# Substitutions in an antibody Fv modelled against a Knr4/Smi1-like protein

The target is a Knr4/Smi1-like domain-containing protein from Bacillales, and the sequence used may be a single domain of it. The binder is an antibody Fv.

Target sequence: MDFTKLNIHEKNDNAEELEILEVEKEMGGKLPALYKMILRRMNGFLLDEGVSLYGTEDICERNSTWEVSIYAQGYIAIGDDSGGTVLLMVFEENATTVIGVDAGDMDPLNGVTIAFDIAEWIEKGCQMTY

Starting Fv: VH: QVQLQQSGPELVRPGVSVKISCKGSGYTFTSGSMHWVKQSHAESLEWIGVISPKSGKTNYNQKFKDKATMTVDISSSTAYLELARLTSEDSAIYYCARRNFEPRVEDYWGQGTLVTVSS VL: DIVMTQTPKFLLVSAGDKVTITCKASQSISKSLTWYQQKPGQSPKLLIYYASKRYTGVPDRFTGSGYGTDFTFTISTVQAEDLAVYFCQQNYSKNTTFGGGTKVEIK

Modelled complex:
């Protein structure tokens, strides 16, 4: 997985397997496999453009504070754009698609597809154009 | 160019209702949600709530739940804020604002609608 | 709700002075803090997002810093055109909230 197109402002070291397992235990489900692959290379980051990907230290609290389990049942928030857009994936191991939703409504029905494959999204520089 | 054009100033008596409009242009109206913000004086901004144009779903700040009603008309690309049973405390500038339209593009704010409640 | 406490409420300064504004959150909001500028008769304009990132076109005299509960906004050498009210806003929860604002006036 190629990260060279990312304009990284801040990043964390690779996630350990125990850290990923503790997230899955706390959230009661399997994280998307492609998202876990990203975490094993870079455990969350912030880009200069304001796009963030949550790491294992943040994702549980972020999903709780966004109230994702209430307003976007069956989804997990994996990042945001620092400007009012939250990035969701279906909370299933085989999920690949990233959708953007307004943080205020947190409604997948109003969501916009950001990328059909999160790994390709990363390799293309995390563009938010829809 | 994105533009949010709000209806003009309102001078009203206590006890009536007022309905403010916010017309969006230069973008796909259903591609994002519309926020409303109250400014009662220069140092006071309060978030009223948000409405999704696509679904009509709303989320209100609890302080405004019994005061404000947000609606949309997709065919005219217009959002509405209705304020009920006005009192002097409702005198303020009301803004519509749009967020999250592109990763590099910030908030767009309407010019504001002044509501004055006189006795 | 997350309460944002902004200080001071008012600053009267001379051109060239340094301005410092503080915003304190009632709970941790990580870096999810935005700074707005509102000039007289205008709508608010975005200056800084994610606590420290300048929005495109914002002069480098405007800076932000902080993490968790304590955030600082600075104008390094204030200019006459910086006369405005400045607001912080948390984007950490669905019910976004603003600080009480800081009015900056230039002598």
């Amino acid at each position: 997985m190629d990260f060279t197109k990312l304009n990284i402002h801040e990043k964390n070291d690779n996630a350990e397997e125990l850290e990923i397992l503790e997230v899955e235990k706390e959230m009661g489900g399997k994280l998307p496999a492609l998202y876990k692959m990203i975490l094993r290379r870079m455990n969350g980051f912030l880009l200069d453009e304001g796009v963030s990907l949550y790491g294992t230290e943040d994702i549980c609290e972020r999903n709780s504070t966004w109230e994702v389990s209430i307003y976007a049942q069956g989804y997990i928030a994996i990042g945001d754009d620092s400007g009012g857009t939250v990035l969701l994936m279906v909370f299933e191991e085989n999920a690949t698609t990233v959708i953007g939703v307004d943080a205020g409504d947190m409604d997948p029905l109003n969501g916009v597809t950001i990328a059909f494959d999160i790994a390709e999204w990363i390799e293309k520089g995390c563009q938010m154009t829809y | 160019q994105v533009q949010l054009q709000q209806s003009g100033p309102e001078l009203v008596r206590p006890g009536v209702s007022v309905k403010i409009s916010c017309k969006g242009s230069g973008y796909t109206f259903t591609s994002g949600s519309m926020h409303w913000v109250k400014q009662s004086h220069a140092e006071s901004l309060e978030w009223i709530g948000v409405i999704s144009p696509k679904s009509g779903k709303t989320n209100y700040n609890q302080k405004f739940k019994d005061k404000a009603t947000m609606t949309v008309d997709i065919s005219s690309s217009t959002a509405y804020l209705e304020l009920a049973r006005l009192t002097s405390e409702d005198s303020a500038i009301y803004y519509c604002a749009r967020r999250n339209f592109e990763p590099r593009v910030e908030d767009y704010w309407g010019q504001g609608t002044l509501v004055t409640v006189s006795s | 709700d997350i309460v944002m406490t902004q200080t001071p409420k008012f600053l009267l300064v001379s051109a060239g002075d340094k301005v410092t504004i503080t915003c304190k959150a009632s709970q941790s909001i990580s870096k999810s803090l935005t700074w707005y500028q509102q000039k007289p008769g205008q709508s608010p304009k975005l200056l800084i997002y994610y606590a420290s990132k300048r929005y495109t076109g914002v002069p480098d005299r405007f800076t932000g810093s902080g993490y968790g509960t304590d955030f600082t906004f600075t104008i390094s050498t204030v200019q006459a055109e910086d006369l405005a009210v400045y607001f912080c806003q948390q984007n950490y929860s669905k019910n976004t909230t603003f600080g009480g604002g800081t009015k900056v006036e230039i002598k």

The site spans target strands bearing L46, T85, D102 and V112, helices bearing R62 and Y71, and loops including D81–G84, A103–D107 and M128–Y130. Numbering runs sequentially along each chain and follows no antibody scheme. All structures and binding effects described here are computed, and none is measured. Each trial is compared with the parent, the best design up to that point.

## 1. Heavy-chain E102I

The first trial puts isoleucine in place of E102 in CDR-H3. The starting Fv has no reliably predicted position on the target, so the glutamate has no contacts to assign. The modelled interaction gets stronger, and this design becomes the parent.

I102 rests against target T85, G100, V112, I114 and M128. This largely nonpolar patch probably suits a branched hydrocarbon better than a carboxylate, which is costly to remove from water.

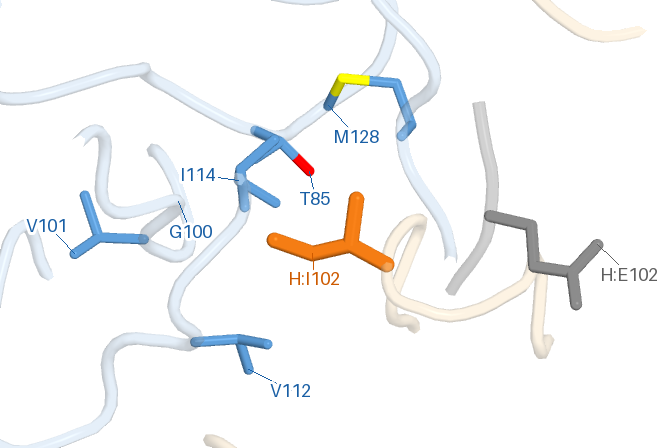
Heavy-chain E102I is shown with target T85, G100, V112, I114 and M128, with the old side chain gray, the new one orange and target residues blue. These views use one predicted model apiece and draw its polar contacts as dashes; the text follows the consensus of the predictions, so the two can differ.

## 2. Heavy-chain P103Y

The neighbouring P103, which only grazes target M128 and T129, is replaced by tyrosine. The result is a weaker modelled interaction, and proline stays.

Y103 lies against target M128, but heavy-chain I102 loses its contacts with target I114 and M128. The ring may crowd out the isoleucine, or the loop may need proline's stiffness to position it.

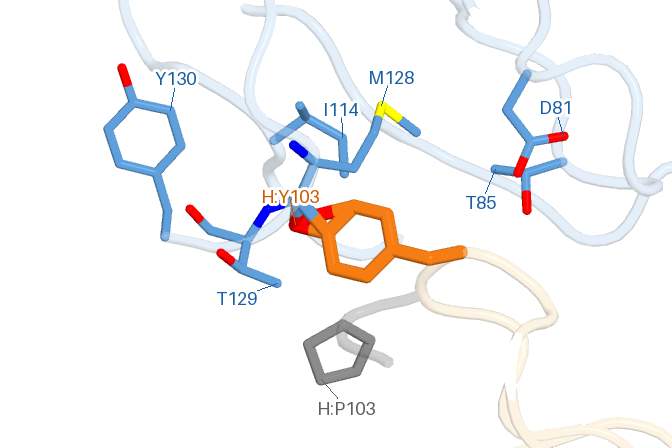
Heavy-chain P103Y is shown with target I114, M128 and T129, with the old binder laid onto the new pose.

## 3. Light-chain K31H

In CDR-L1, K31 hydrogen-bonds to the backbone of target D48. With histidine here, the modelled interaction gets weaker, so the parent is unchanged.

H31 contacts target L46 but does not make the backbone bond. Lysine's longer reach and positive charge probably fit this acidic loop better than a shorter, mostly neutral ring.

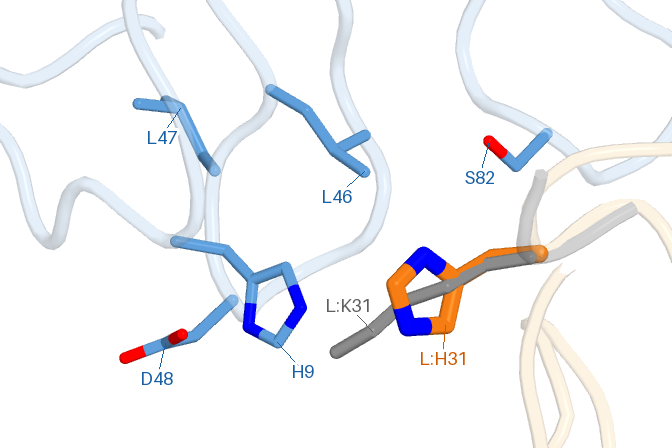
Heavy and light chains aside, this view of light-chain K31H includes target L46, L47 and D48.

## 4. Heavy-chain F101P

F101 in CDR-H3 lies over target G83 and G84. Exchanging it for proline strengthens the modelled interaction, and the substitution is carried forward.

P101 contacts target V101, and its backbone hydrogen-bonds to target T85. In CDR-H1, the G32 backbone and S33 gain hydrogen bonds to target N110, and S33 also meets target D102. Light-chain S32 loses a bond to the backbone of target S82. The compact, rigid proline appears to let both heavy-chain loops settle more closely onto the target.

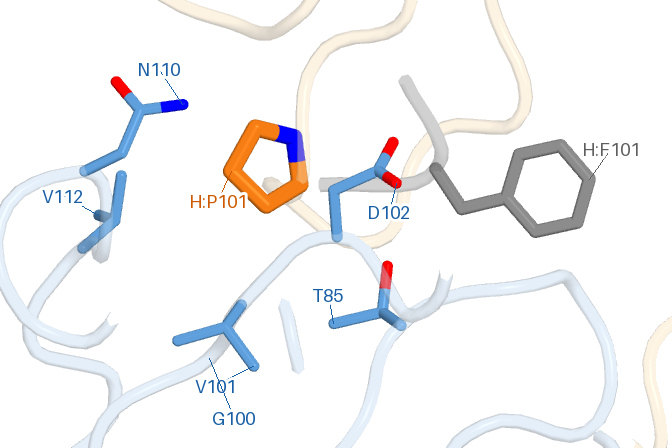
Heavy-chain F101P is shown with target T85, V101, D102 and N110, with the old binder laid onto the new pose.

## 5. Heavy-chain S55K

This trial places lysine at CDR-H2 position 55, where serine hydrogen-bonds to target D107. The modelled interaction gets weaker, and serine is retained.

K55 merely brushes target L109, and it is heavy-chain K57 that forms a salt bridge with target D107. Heavy-chain G32 and S33 lose their bonds to target N110, and S33 its contact with target D102. Accommodating the long side chain may shift CDR-H1, at a cost the salt bridge does not repay.

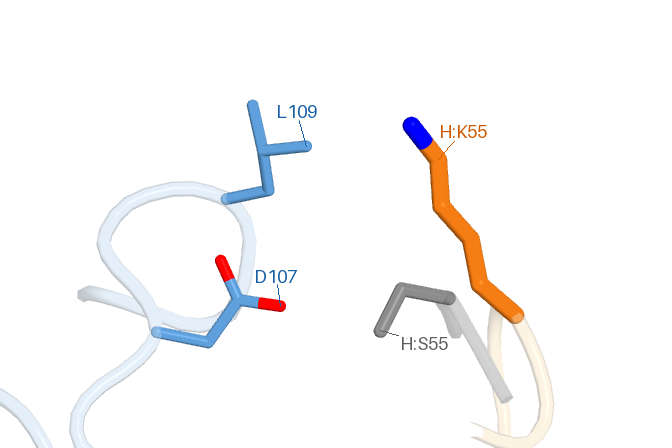
Heavy-chain S55K is shown with target D107 and L109.

## 6. Heavy-chain S52L

S52, also in CDR-H2, hydrogen-bonds to target D107 and sits against target N110. Leucine in its place makes the modelled interaction much weaker and is not kept.

L52 presses against target D105 and N110, and neither it nor heavy-chain S55 hydrogen-bonds to target D107. Light-chain N91 also leaves target G84. New contacts elsewhere, including the salt bridge from heavy-chain K57 to target D107, do not compensate. A bulky nonpolar group probably disrupts this polar cluster, where a hydroxyl fits readily.

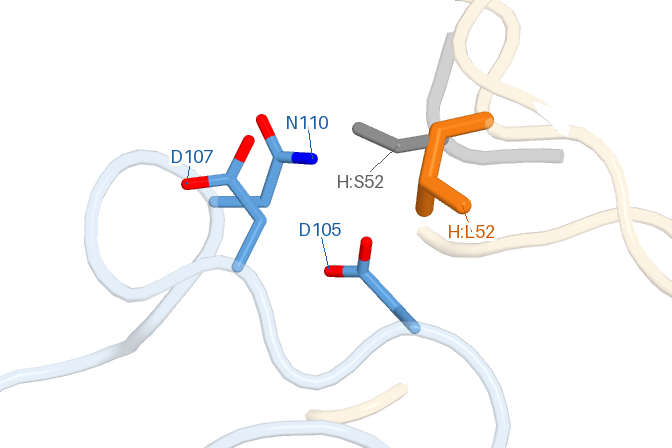
Heavy-chain S52L is shown with target D105, D107 and N110.

## 7. Light-chain Y92V

Valine is tried at CDR-L3 position 92. The tyrosine there hydrogen-bonds to target E61 and R62, lies along R62, and makes a further bond to R62 through its own backbone. The modelled interaction weakens, and the parent stands.

V92 keeps only the backbone bond, while heavy-chain K57 and N59 lose their contacts with target Y71. Valine lacks both the reach and the hydroxyl that probably anchor the Fv to this charged helical surface.

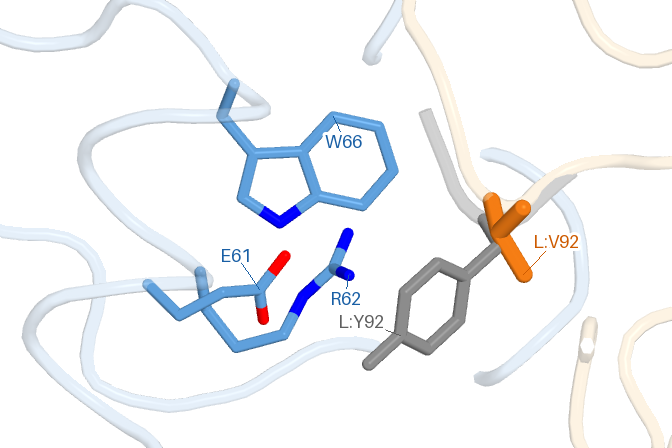
Light-chain Y92V is shown with target E61, R62 and W66.

## 8. Heavy-chain S55D

Aspartate now replaces S55, the hydrogen-bond partner of target D107. The modelled interaction stays about the same, and the parent keeps its serine.

D55 brings a negative charge close to target D107, and heavy-chain N59 loses a bond to the backbone of target G104. The contacts do not explain why this is tolerated. Together with S55K, the result suggests that a short side chain matters more here than the serine's hydrogen bond.

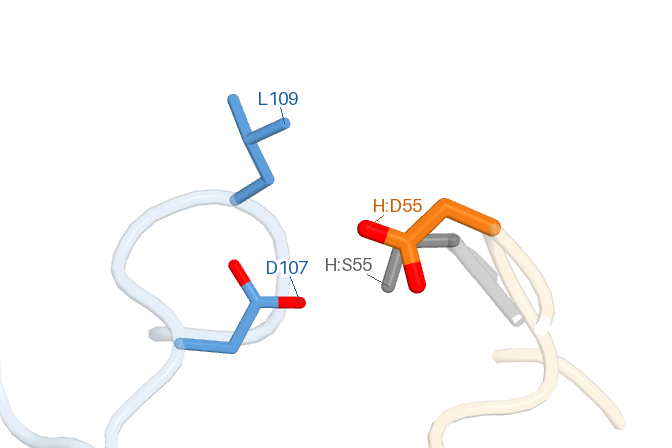
Heavy-chain S55D is shown with target D107 and L109.

## 9. Light-chain S32G

S32 in CDR-L1 rests against target S82. When it is reduced to glycine, the modelled interaction gets much weaker, and the substitution is dropped.

G32 scarcely reaches target S82, and heavy-chain N59 loses a bond to the backbone of target D105. These modest changes do not account for so large an effect, though glycine may also loosen the loop.

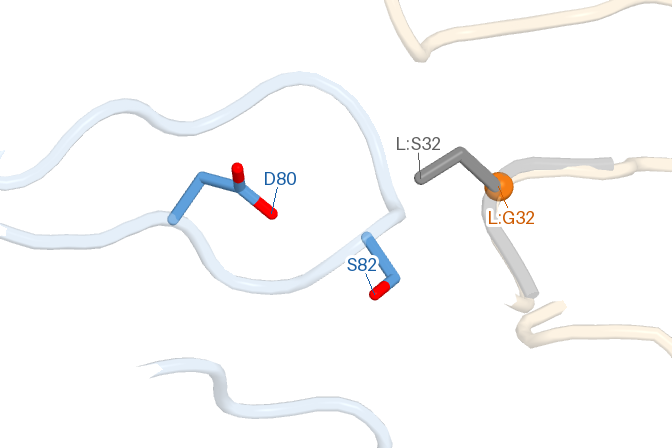
Light-chain S32G is shown with target D80 and S82.

## 10. Heavy-chain P101T

Threonine is substituted for P101, which contacts target V101 and bonds through its backbone to target T85. A weaker modelled interaction follows, so proline remains.

T101 hydrogen-bonds to target D81 and T85 but no longer meets target V101. Heavy-chain G32 loses its bond to target N110, heavy-chain N59 its bond to the target D105 backbone, and light-chain N91 its contact with target G84. The loop shape set by proline seems to be worth more than added local hydrogen bonding.

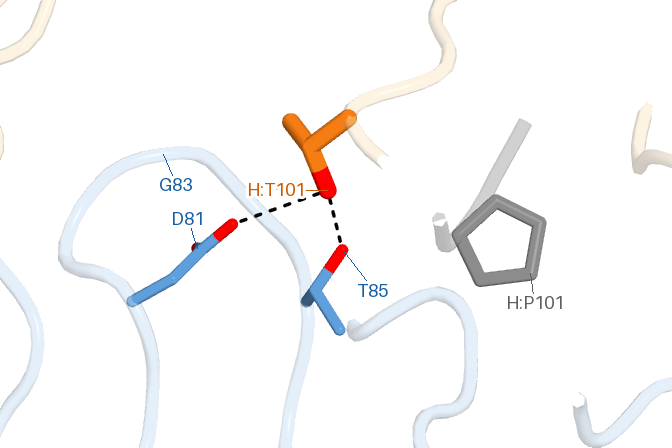
Heavy-chain P101T is shown with target D81, G83 and T85, with the old binder laid onto the new pose.

## 11. Heavy-chain N59S

N59 in CDR-H2 touches target Y71 and hydrogen-bonds to the backbone of target G104 and D105. With serine, the modelled interaction gets stronger, giving a new parent.

S59 retains only the bond to target G104. The contacts alone do not explain the gain, although a smaller side chain may fit against this loop with less strain.

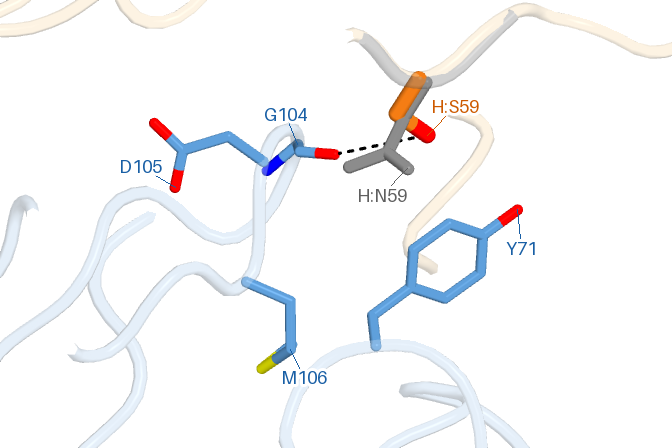
Heavy-chain N59S is shown with target Y71, G104 and D105.

## 12. Heavy-chain V105F

V105 in CDR-H3 has no consistent contact with the target. Changing it to phenylalanine yields a stronger modelled interaction, and the substitution joins the parent.

F105 itself only skims target G83. However, heavy-chain I102 gains contact with target T129, heavy-chain R104 with target M128, and light-chain Y50 hydrogen-bonds to the backbone of target D81. The ring probably acts indirectly, by bracing neighbouring residues.

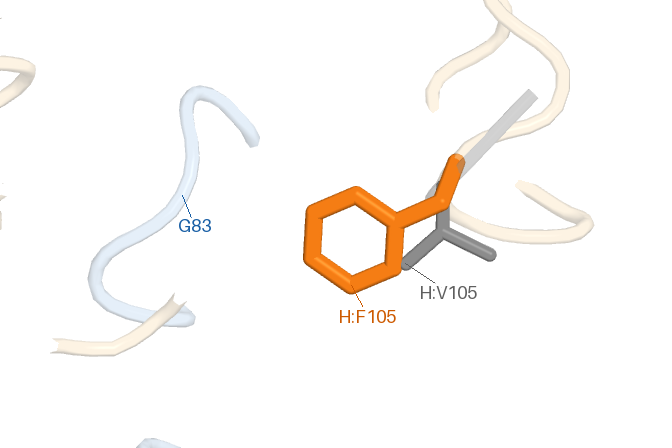
Heavy-chain V105F is shown with target G83.

## 13. Heavy-chain P101H

Histidine is tried in place of P101, which in this parent lies against target G100 and V101 and keeps its backbone bond to target T85. The modelled interaction becomes much weaker, and proline is kept.

H101 contacts target G83 and hydrogen-bonds to target D81. Salt bridges from heavy-chain R99 to target D102 and from heavy-chain R104 to target D81 disappear, as does the bond from heavy-chain G32 to target N110. Like phenylalanine and threonine, histidine sits toward the target D81–G84 loop, which suggests that only proline among these residues holds CDR-H3 in the favored shape.

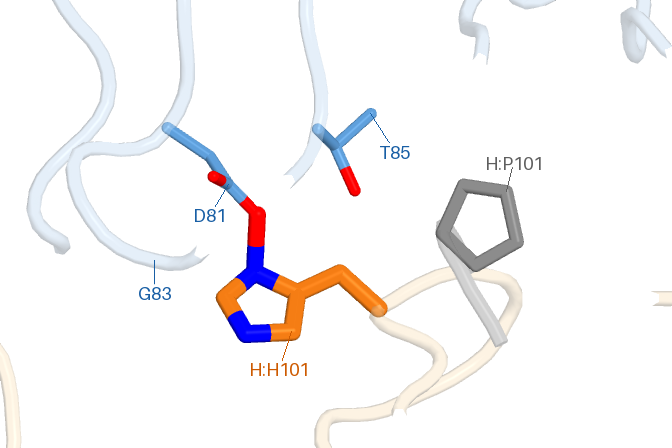
Heavy-chain P101H is shown with target D81, G83 and T85, with the old binder laid onto the new pose.

## 14. Heavy-chain S33Y

S33 in CDR-H1, which touches target D102 and hydrogen-bonds to target D105 and N110, is changed to tyrosine. This greatly weakens the modelled interaction, and the parent is retained.

The Fv adopts a different pose, with Y33 against target Y71, G104 and M106 and bonded to the M106 backbone. The ring is probably too large for the polar niche that serine occupies.

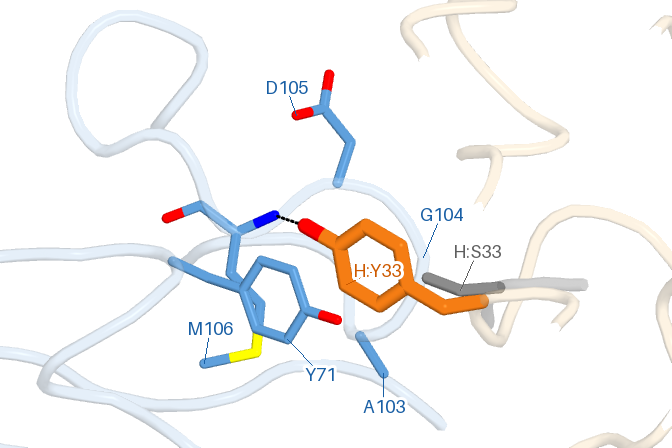
Heavy-chain S33Y is shown with target Y71, G104, D105 and M106, with the old binder laid onto the new pose.

## Final design

The best design, from trial 12, carries heavy-chain N59S/F101P/E102I/V105F and the original light chain. Its modelled interaction is much stronger than that of the starting Fv, and its interface is predicted with confidence.

Final Fv: VH: QVQLQQSGPELVRPGVSVKISCKGSGYTFTSGSMHWVKQSHAESLEWIGVISPKSGKTSYNQKFKDKATMTVDISSSTAYLELARLTSEDSAIYYCARRNPIPRFEDYWGQGTLVTVSS VL: DIVMTQTPKFLLVSAGDKVTITCKASQSISKSLTWYQQKPGQSPKLLIYYASKRYTGVPDRFTGSGYGTDFTFTISTVQAEDLAVYFCQQNYSKNTTFGGGTKVEIK

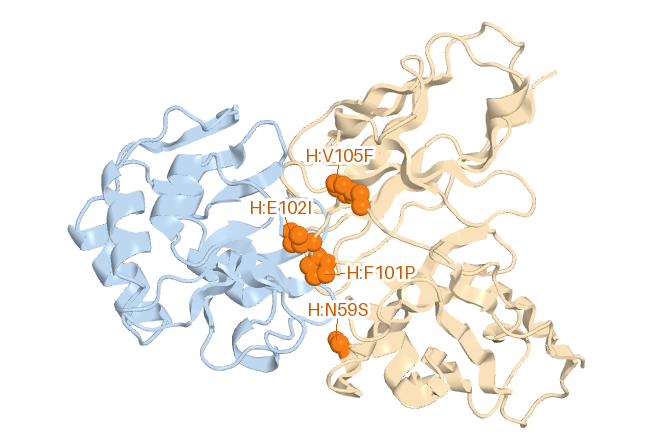
The whole final complex is shown with the target pale blue, the binder pale orange and the side chains that differ from the start as orange spheres.

## What the predictions favor

In CDR-H3, the predictions favor a hydrophobic residue at heavy-chain 102, against target V112, I114 and M128, flanked by prolines at 101 and 103 and supported by phenylalanine at 105. Heavy-chain R99 and R104 form salt bridges with target D102 and D81, although neither arginine is varied in these trials.

Around target D102–N110, small polar side chains are preferred, with serines at heavy-chain 33, 52 and 59 and either serine or aspartate at 55. On the light chain, the models favor K31 by target D48, S32 against target S82, and Y92 reaching target E61 and R62.

The changes to avoid are bulk at heavy-chain 33, 52 or 55, replacing either CDR-H3 proline, and trimming light-chain 32 or 92. A new hydrogen bond or salt bridge is no guarantee of stronger predicted binding when it comes at the expense of neighbouring contacts.